# Interface swaps in a nanobody designed against a bacterial SET domain-containing protein

The target was a bacterial SET domain-containing protein.

Target sequence: MKKANIQPFFIIRSSSHGLGVFAIKDIKKGHVLFKMTGLIKEAPTRTSVQVGKHKHIEDRLAGFVNHSCHPTARIAKRAKSLISLRDVHKGDEVTFNYNKNEDKLAAPFKCDCCNKTICGRRNRRRQ

Starting nanobody, numbered sequentially along the chain: EVQLVESGGGVVQPGGSLRLSCVASRIDFSSAYMAWYRQTPGNQRDWLATIAFDDFTIYADSVKGRFTVSRDNAKNTVYLQMNSLRPEDTALYYCRDRFPSYWGQGTLVTVSS

Co-folded model of the target and the binder:
């Protein structure tokens, strides 16, 4: 492997929509993908992942994990871990649904695939 | 909304160097992941380098060892130092944060003898 590895089974790679986190081996549904170990802050940042009420973790690898409306993973908040929602094959991108996990995003955006505003649990079809 | 202004492009001979700058506004820059891309006509934009909020850097294989990304949070600026330039580095260069946003005008780099 010539790509930078932050975790043993995942790499950061380019895609058509920017950088993302990709599996380098097959992982069965319902397994821990990786545990987040960064600093916890009280407010969200552009790259943080919510792990509790007023708890937002800045984990370098998780900061590269993209949103999907049809994600491969979810956040297990108490465990501070990403858990597979389906079988993840080598080369598959790790994603979670930001609108399901986050109360409020620091930097809302529109999803390219469905045109939904991605702003957190206040997900709405229109503003 | 985020505004990103690239600069520092120009004409340089093979083996030369250039430093590109990108000034960001309307962004929480200190927590942003900033990235550089380039594009040649008729092709998709290629990712080159990213710098994380904690100065961790990652590079595409094609530029590793020749290009260096850095940031200055006081100036809301990300830089791309390009050394040992080759004709195939000729492209329009863009910066952006890692989330979906506008592509700006870019800054043109031409490497020719």
């Amino acid at each position: 492997m010539k790509k930078a590895n932050i975790q043993p089974f995942f790499i950061i790679r380019s895609s058509s929509h920017g950088l993302g986190v990709f599996a380098i081996k097959d992982i069965k549904k319902g397994h821990v993908l990786f545990k987040m170990t960064g600093l916890i802050k009280e407010a969200p940042t552009r790259t943080s992942v919510q792990v509790g009420k007023h708890k937002h973790i800045e984990d370098r690898l998780a900061g590269f994990v993209n949103h999907s409306c049809h994600p491969t993973a979810r956040i297990a908040k108490r465990a501070k871990s990403l858990i597979s929602l389906r079988d993840v094959h080598k080369g598959d991108e790790v994603t979670f649904n930001y609108n399901k996990n986050e109360d409020k995003l620091a930097a809302p955006f529109k999803c390219d695939c469905c045109n939904k505003t991605i702003c957190g649990r206040r997900n709405r079809r229109r503003q | 909304e985020v505004q990103l202004v690239e600069s520092g492009g120009g004409v340089v001979q093979p083996g030369g160097s250039l430093r590109l700058s990108c000034v960001a506004s309307r962004i929480d820059f200190s927590s942003a992941y900033m990235a550089w891309y380039r594009q040649t006509p008729g092709n998709q934009r290629d990712w080159l380098a990213t710098i994380a909020f904690d100065d961790f850097t990652i590079y595409a294989d094609s530029v590793k060892g020749r290009f260096t990304v850095s940031r200055d949070n006081a100036k809301n600026t990300v830089y791309l130092q390009m050394n040992s330039l080759r004709p195939e580095d000729t492209a329009l260069y863009y910066c952006r944060d890692r989330f979906p946003s506008y592509w700006g005008q870019g800054t043109l780099v031409t490497v020719s003898s």

All structures and binding outcomes below were predicted computationally, and none was measured experimentally.

## Step 1

The nanobody first received Phe56→Tyr/Phe99→Leu. Phe56 in CDR2 had rested against target Ile6 and Arg60, and Phe99 in CDR3 against target Arg46 and Tyr98. Predicted binding was essentially unchanged, so the starting design remained the parent. Tyr56 kept only target Arg60, and Leu99 merely grazed target Arg46, suggesting that the lost contacts contributed little.

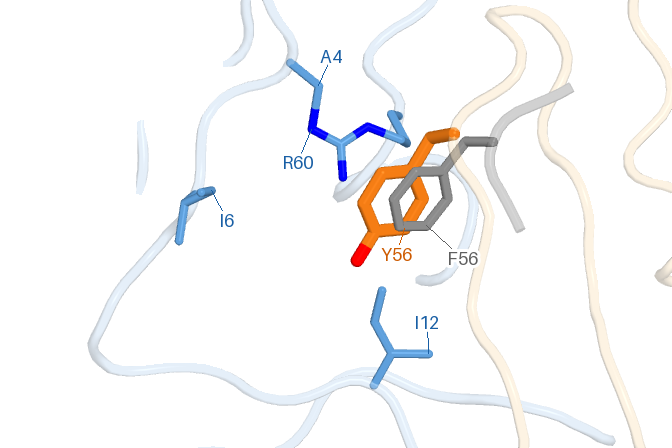
Phe56→Tyr, with the old side chain gray, the new one orange, and target Ala4, Ile6, Ile12 and Arg60 blue. These views use one predicted model apiece and draw its polar contacts as dashes; only those that persist from model to model count as bonds in the text.

## Step 2

Tyr33→Arg/Arg98→Asn/Pro100→Arg altered CDR1 and CDR3. Tyr33 had contacted target Thr47, Gly63 and Phe64 and hydrogen-bonded to the target's Arg60 backbone. Arg98 had lain against target Phe64, bonding to target Asn66 and the Gly63 and Phe64 backbone, while Pro100 touched target Phe109. Computed binding went down, and the parent was kept. The variant could not be placed reliably, so contacts offered no explanation.

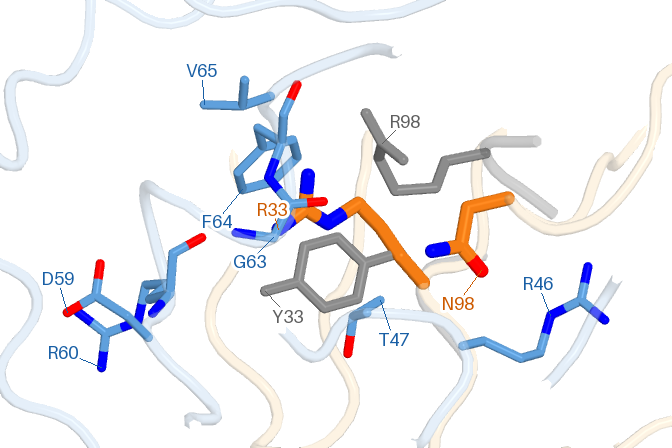
Arg98→Asn and Tyr33→Arg laid onto the parent's pose, near target Arg60, Gly63 and Phe64.

## Step 3

Thr50→Val/Ile58→Leu changed CDR2, where Thr50 had met target Leu19 and Phe64, and Ile58 target Ile12. Predicted affinity rose, and this variant became the parent. Both new residues kept the same partners. Valine replaces a hydroxyl with a methyl group, which plausibly suited its nonpolar neighbors, although neither swap was tested alone.

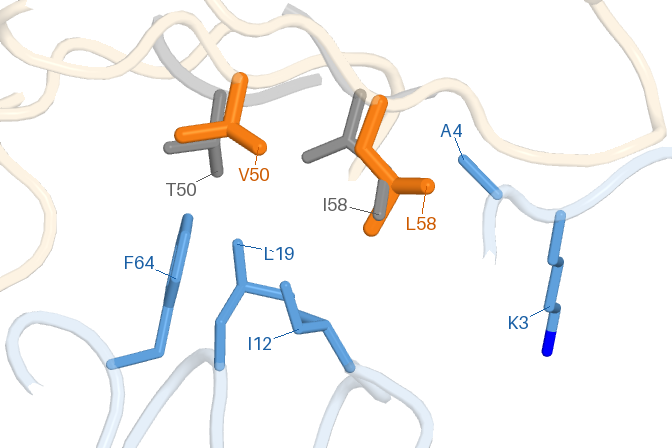
Thr50→Val and Ile58→Leu beside target Ile12, Leu19 and Phe64.

## Step 4

Next came Ser31→Gly/Leu58→Lys/Phe99→Thr. Ser31 in CDR1 had touched target Thr45 and bonded through its own backbone to target Thr47; Leu58 and Phe99 had contacted target Ile12 and Arg46, respectively. Predicted binding was greatly reduced, and the swaps were discarded. No dependable pose emerged. A charged lysine beside target Ile12 was one possible cause.

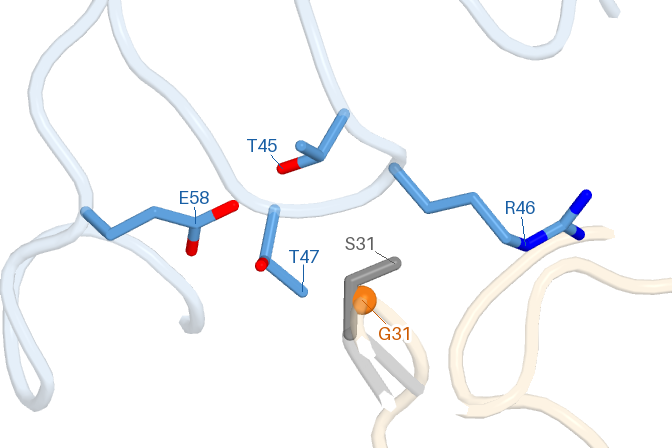
Ser31→Gly near target Thr45, Arg46, Thr47 and Glu58.

## Step 5

This step combined Phe56→Tyr/Arg98→Phe. In the parent, Phe56 contacted target Ala4, Ile6 and Arg60, while Arg98 lay on target Phe64 and hydrogen-bonded to target Asn66 and the Leu19 and Gly63 backbone. Predicted affinity fell sharply, and the parent stood. The binding geometry was uncertain, but a phenyl ring cannot supply arginine's hydrogen bonds, which may have mattered.

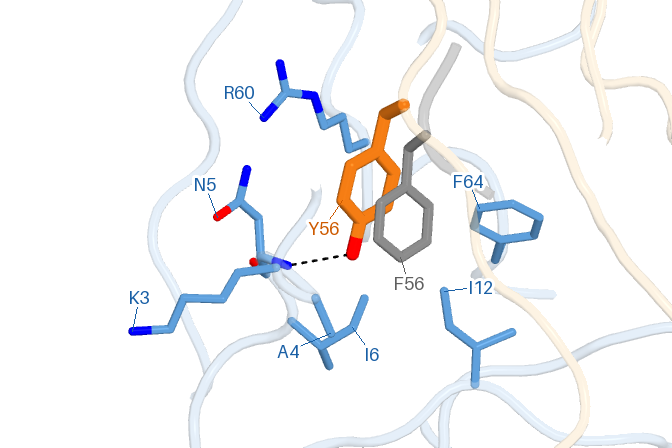
Phe56→Tyr among target Ala4, Ile6, Ile12 and Arg60.

## Step 6

Ser31→Lys/Asp54→Glu/Arg98→Ile involved the serine beside target Thr45, the CDR2 aspartate salt-bridged to target Arg60, and the arginine bonded to target Asn66. Computed binding went far down, so nothing was retained. With no trustworthy pose, the cause stayed open; isoleucine's inability to form side-chain hydrogen bonds was one candidate.

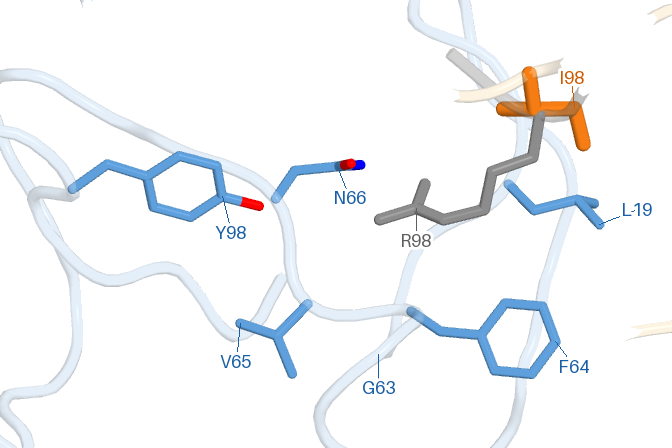
Arg98→Ile laid onto the parent's pose, near target Leu19, Gly63, Phe64 and Asn66.

## Step 7

The swaps were Tyr33→Phe/Phe53→Tyr/Leu58→Ile. Tyr33 had bonded to the target's Arg60 backbone, Phe53 in CDR2 had touched target Glu58 and Arg60, and Leu58 had met target Ile12. The combination was expected to reduce affinity and was dropped.

Phe33 contacted target Thr47, Arg60 and Phe64 without the hydrogen bond, Tyr53 touched target Leu39 and Glu58, and Ile58 stayed on target Ile12. The cost may have come from an aromatic ring left without its bonding hydroxyl, the altered contacts at position 53, or the partial reversal of step 3.

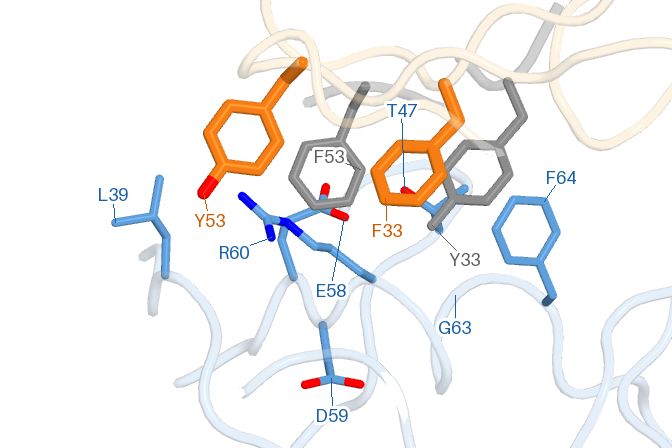
Tyr33→Phe and Phe53→Tyr with target Leu39, Thr47, Glu58, Arg60 and Phe64.

## Step 8

Phe56→Tyr/Asp97→Ser/Arg98→Leu changed the ring on target Ile6 and Arg60, the CDR3 aspartate salt-bridged to target Arg46, and the arginine bonded to target Asn66. Predicted binding was much reduced, leaving the parent in place. No pose was convincing. Removing both a salt bridge and a hydrogen-bond donor probably deprived CDR3 of its polar anchoring.

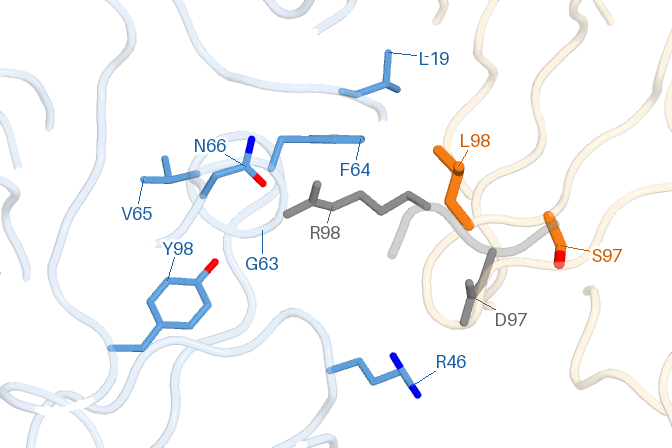
Arg98→Leu and Asp97→Ser near target Arg46, Gly63, Phe64 and Asn66.

## Step 9

Ser31→Asp/Leu58→Ile replaced the serine at target Thr45 and Thr47 and the leucine at target Ile12. Predicted affinity fell steeply, and the pair was rejected. The variant lacked a reliable pose. Because earlier designs with Ile58 had retained one, repulsion between Asp31 and nearby target Glu58 was a plausible but untested explanation.

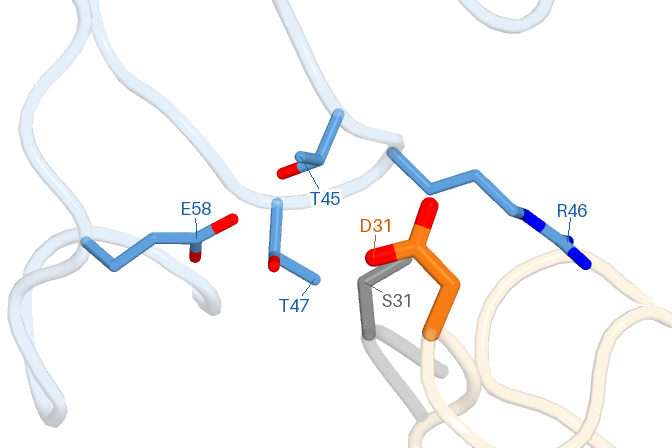
Ser31→Asp beside target Thr45, Arg46, Thr47 and Glu58.

## Step 10

In Ile27→Thr/Val50→Asn/Phe56→Leu, the outgoing CDR1 isoleucine had touched target Arg46, the valine target Leu19 and Phe64, and the phenylalanine target Ala4, Ile6 and Arg60. The parent was kept, as computed binding went down substantially. Placement was uncertain, though more polar or smaller side chains may have covered these surfaces poorly.

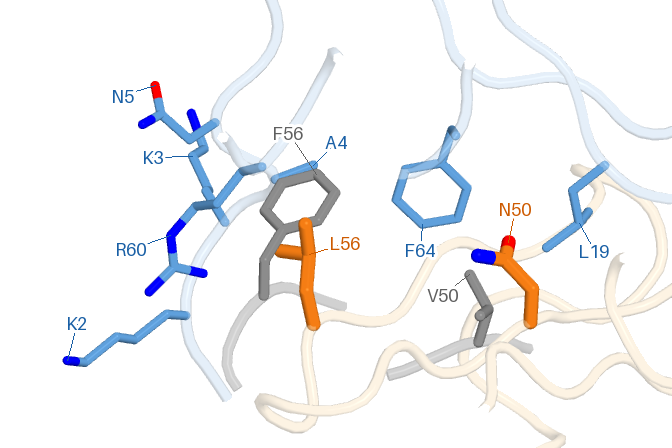
Phe56→Leu and Val50→Asn with target Ala4, Leu19, Arg60 and Phe64.

## Step 11

Val50→Lys/Leu58→Arg/Asp97→Gln exchanged the residues covering target Leu19, Phe64 and Ile12, together with the salt-bridge partner of target Arg46. These swaps were expected to reduce affinity greatly and were not carried forward. No credible pose resulted. Charges on a hydrophobic patch and the missing carboxylate could each have contributed.

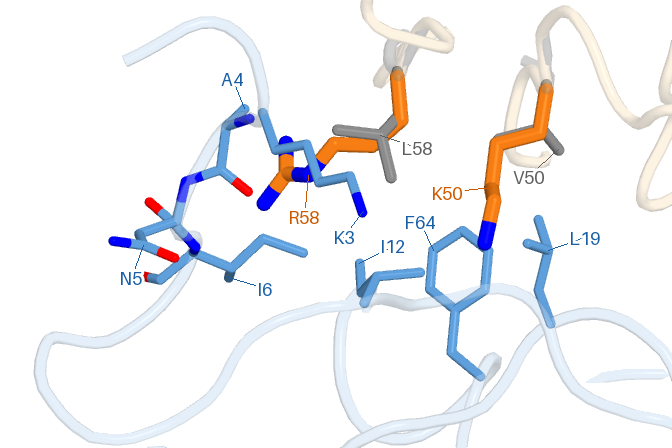
Val50→Lys and Leu58→Arg laid onto the parent's pose, near target Ile12, Leu19 and Phe64.

## Step 12

Ser31→Phe/Arg98→Gly replaced the serine bonded to target Thr47 and the arginine bonded to target Leu19, Gly63 and Asn66. Predicted binding was reduced, and the parent remained.

Phe31 still touched target Thr45 but lost the backbone hydrogen bond, and Gly98 made no persistent contact. The nanobody shifted, also losing the bond from Tyr33 to target Arg60 and the contact between Phe56 and target Ala4. Local changes thus appeared to loosen other parts of the interface.

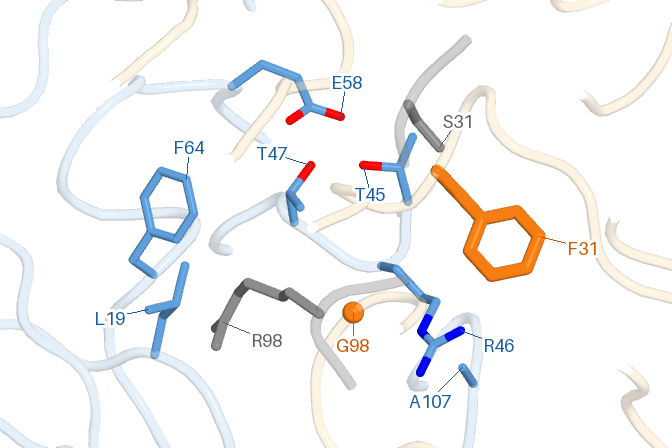
Ser31→Phe and Arg98→Gly with target Leu19, Thr45, Thr47 and Phe64.

## Step 13

Phe53→Tyr/Phe99→Tyr added hydroxyls to the ring against target Glu58 and Arg60 and the ring against target Arg46. Predicted affinity fell markedly, and neither swap was kept. Without a dependable pose, the contacts could not explain so large an effect from such small additions.

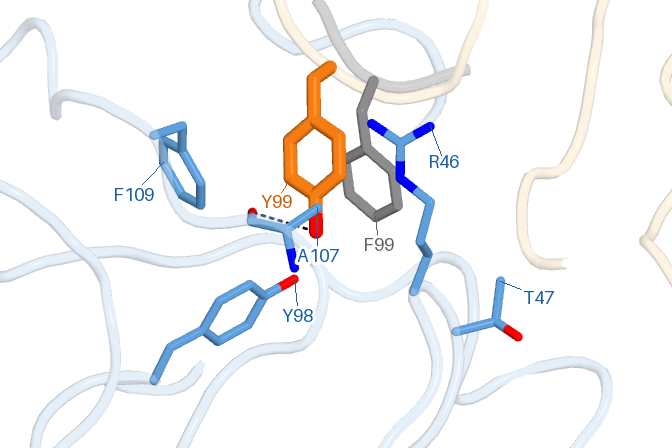
Phe99→Tyr near target Arg46, Tyr98, Ala107 and Phe109.

## Step 14

Asp97→Trp/Arg98→Leu substituted hydrophobic residues for the CDR3 pair that engaged target Arg46, Asn66 and nearby backbone. Computed binding went down sharply, and the parent stood. The complex could not be modelled with confidence. As in step 8, the loss of polar anchoring was a likely reason, perhaps compounded by tryptophan's bulk.

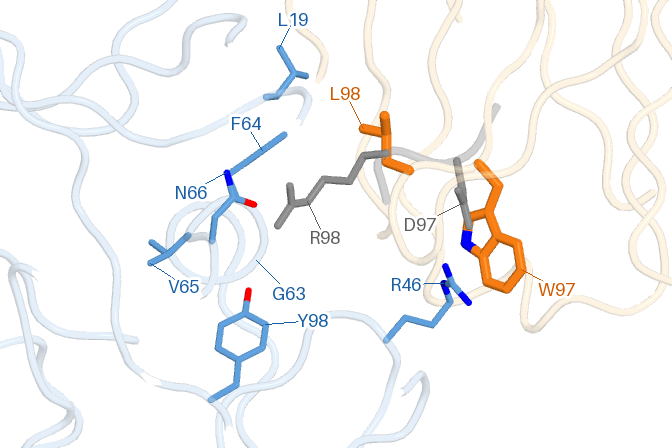
Arg98→Leu and Asp97→Trp laid onto the parent's pose, near target Arg46, Phe64 and Asn66.

## Step 15

Tyr33→Asn/Arg98→His changed neighbors of target Phe64. Tyr33 had also touched target Thr47 and Gly63 and bonded to target Arg60, while Arg98 had bonded to target Leu19, Gly63 and Asn66. Predicted binding was improved, making this the new parent.

Asn33 touched only target Phe64. His98 lay against target Leu19 and Phe64 and preserved the hydrogen bond to target Asn66. Elsewhere, Ser31 gained a bond to the target's Arg46 backbone, Ala52 reached target Phe64 and Phe53 reached target Thr47, although Phe56 left target Ala4. The smaller residue at 33 may have let the loops settle closer while histidine maintained a polar link, but their contributions were not separated.

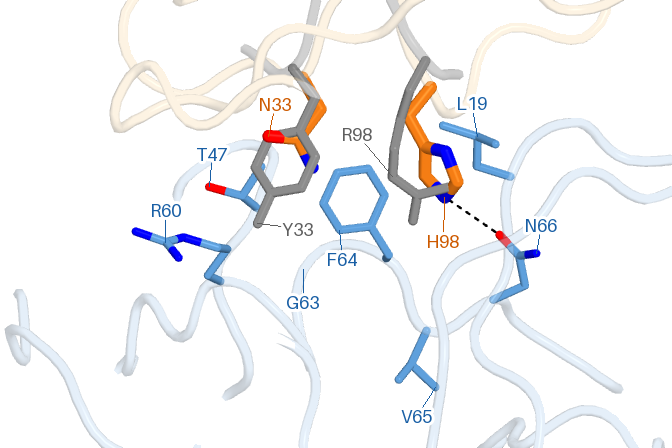
Arg98→His and Tyr33→Asn with target Leu19, Thr47, Phe64 and Asn66.

## Step 16

Phe56→Lys/Pro100→Tyr followed. In this parent, Phe56 rested on target Arg60, and Pro100 only brushed target Arg46. Predicted affinity fell a long way, and the variant was set aside. The new residues made the same contacts as the old, leaving the drop unexplained, although Lys56 may have been repelled by target Arg60.

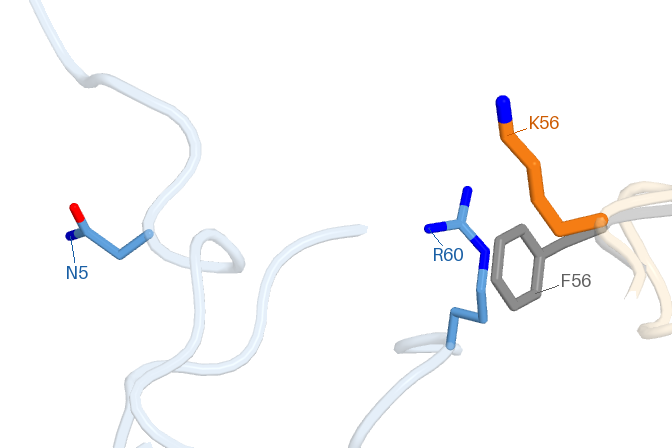
Phe56→Lys beside target Asn5 and Arg60.

## Step 17

Ala32→Ser/His98→Arg/Phe99→Pro altered CDR1 and CDR3. Ala32 had grazed target Arg46 and Thr47, His98 had engaged target Leu19, Phe64 and Asn66, and Phe99 had leaned on target Tyr98. Computed binding went up, and the swaps were adopted.

Ser32 remained marginal, and Pro99 just brushed target His17 and Asn66. The restored Arg98 took up a new arrangement, hydrogen-bonding to the target backbone at Arg46, Gly63 and Val65. It also lay against and bonded to target Tyr98, and its own backbone bonded to target Arg46. Ser31 traded its bond to the target's Arg46 backbone for one to target Glu58. Proline may have shaped CDR3 to permit this network, though no variant isolated it.

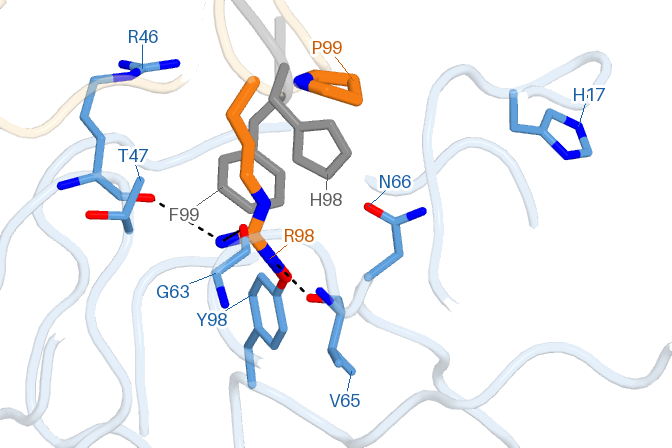
His98→Arg and Phe99→Pro with target His17, Arg46, Gly63, Val65, Asn66 and Tyr98.

## Final design

The step 17 variant was the best overall, with predicted binding far improved over the start. Its net changes were Ala32→Ser/Tyr33→Asn/Thr50→Val/Ile58→Leu/Phe99→Pro, and its interface was modelled with confidence.

Final sequence: EVQLVESGGGVVQPGGSLRLSCVASRIDFSSSNMAWYRQTPGNQRDWLAVIAFDDFTLYADSVKGRFTVSRDNAKNTVYLQMNSLRPEDTALYYCRDRPPSYWGQGTLVTVSS

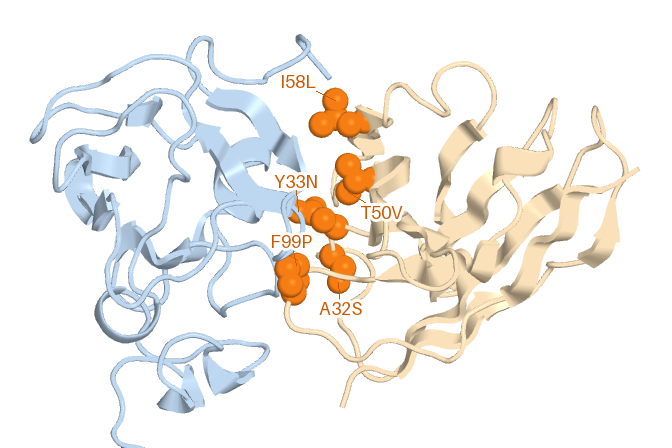
The final complex, with the target pale blue, the nanobody pale orange and side chains that differ from the start as orange spheres.

## What the predictions favored

The predictions favored nonpolar cover for target Ile12, Leu19 and Phe64, supplied by nanobody Val50, Ala52 and Leu58 and the unvaried framework Trp47. Around this patch, they favored acidic Asp54 and Asp97 opposite target Arg60 and Arg46, with nanobody Phe53, Phe56 and Ile27 lying along those arginines.

Nanobody position 98 did best with a sizeable hydrogen-bond donor, arginine or histidine, whose contacts depended on the surrounding swaps. The best design also had small polar residues at 31 to 33 and proline at 99, so aromatic rings at 33 and 99 were dispensable.

The predictions disfavored combinations that put charged residues at nanobody positions 50, 56 or 58, replaced Ser31 or Asp97, added a hydroxyl to Phe53, or gave position 98 a hydrophobic or short residue. Since every step combined swaps, these single-position preferences remained inferences.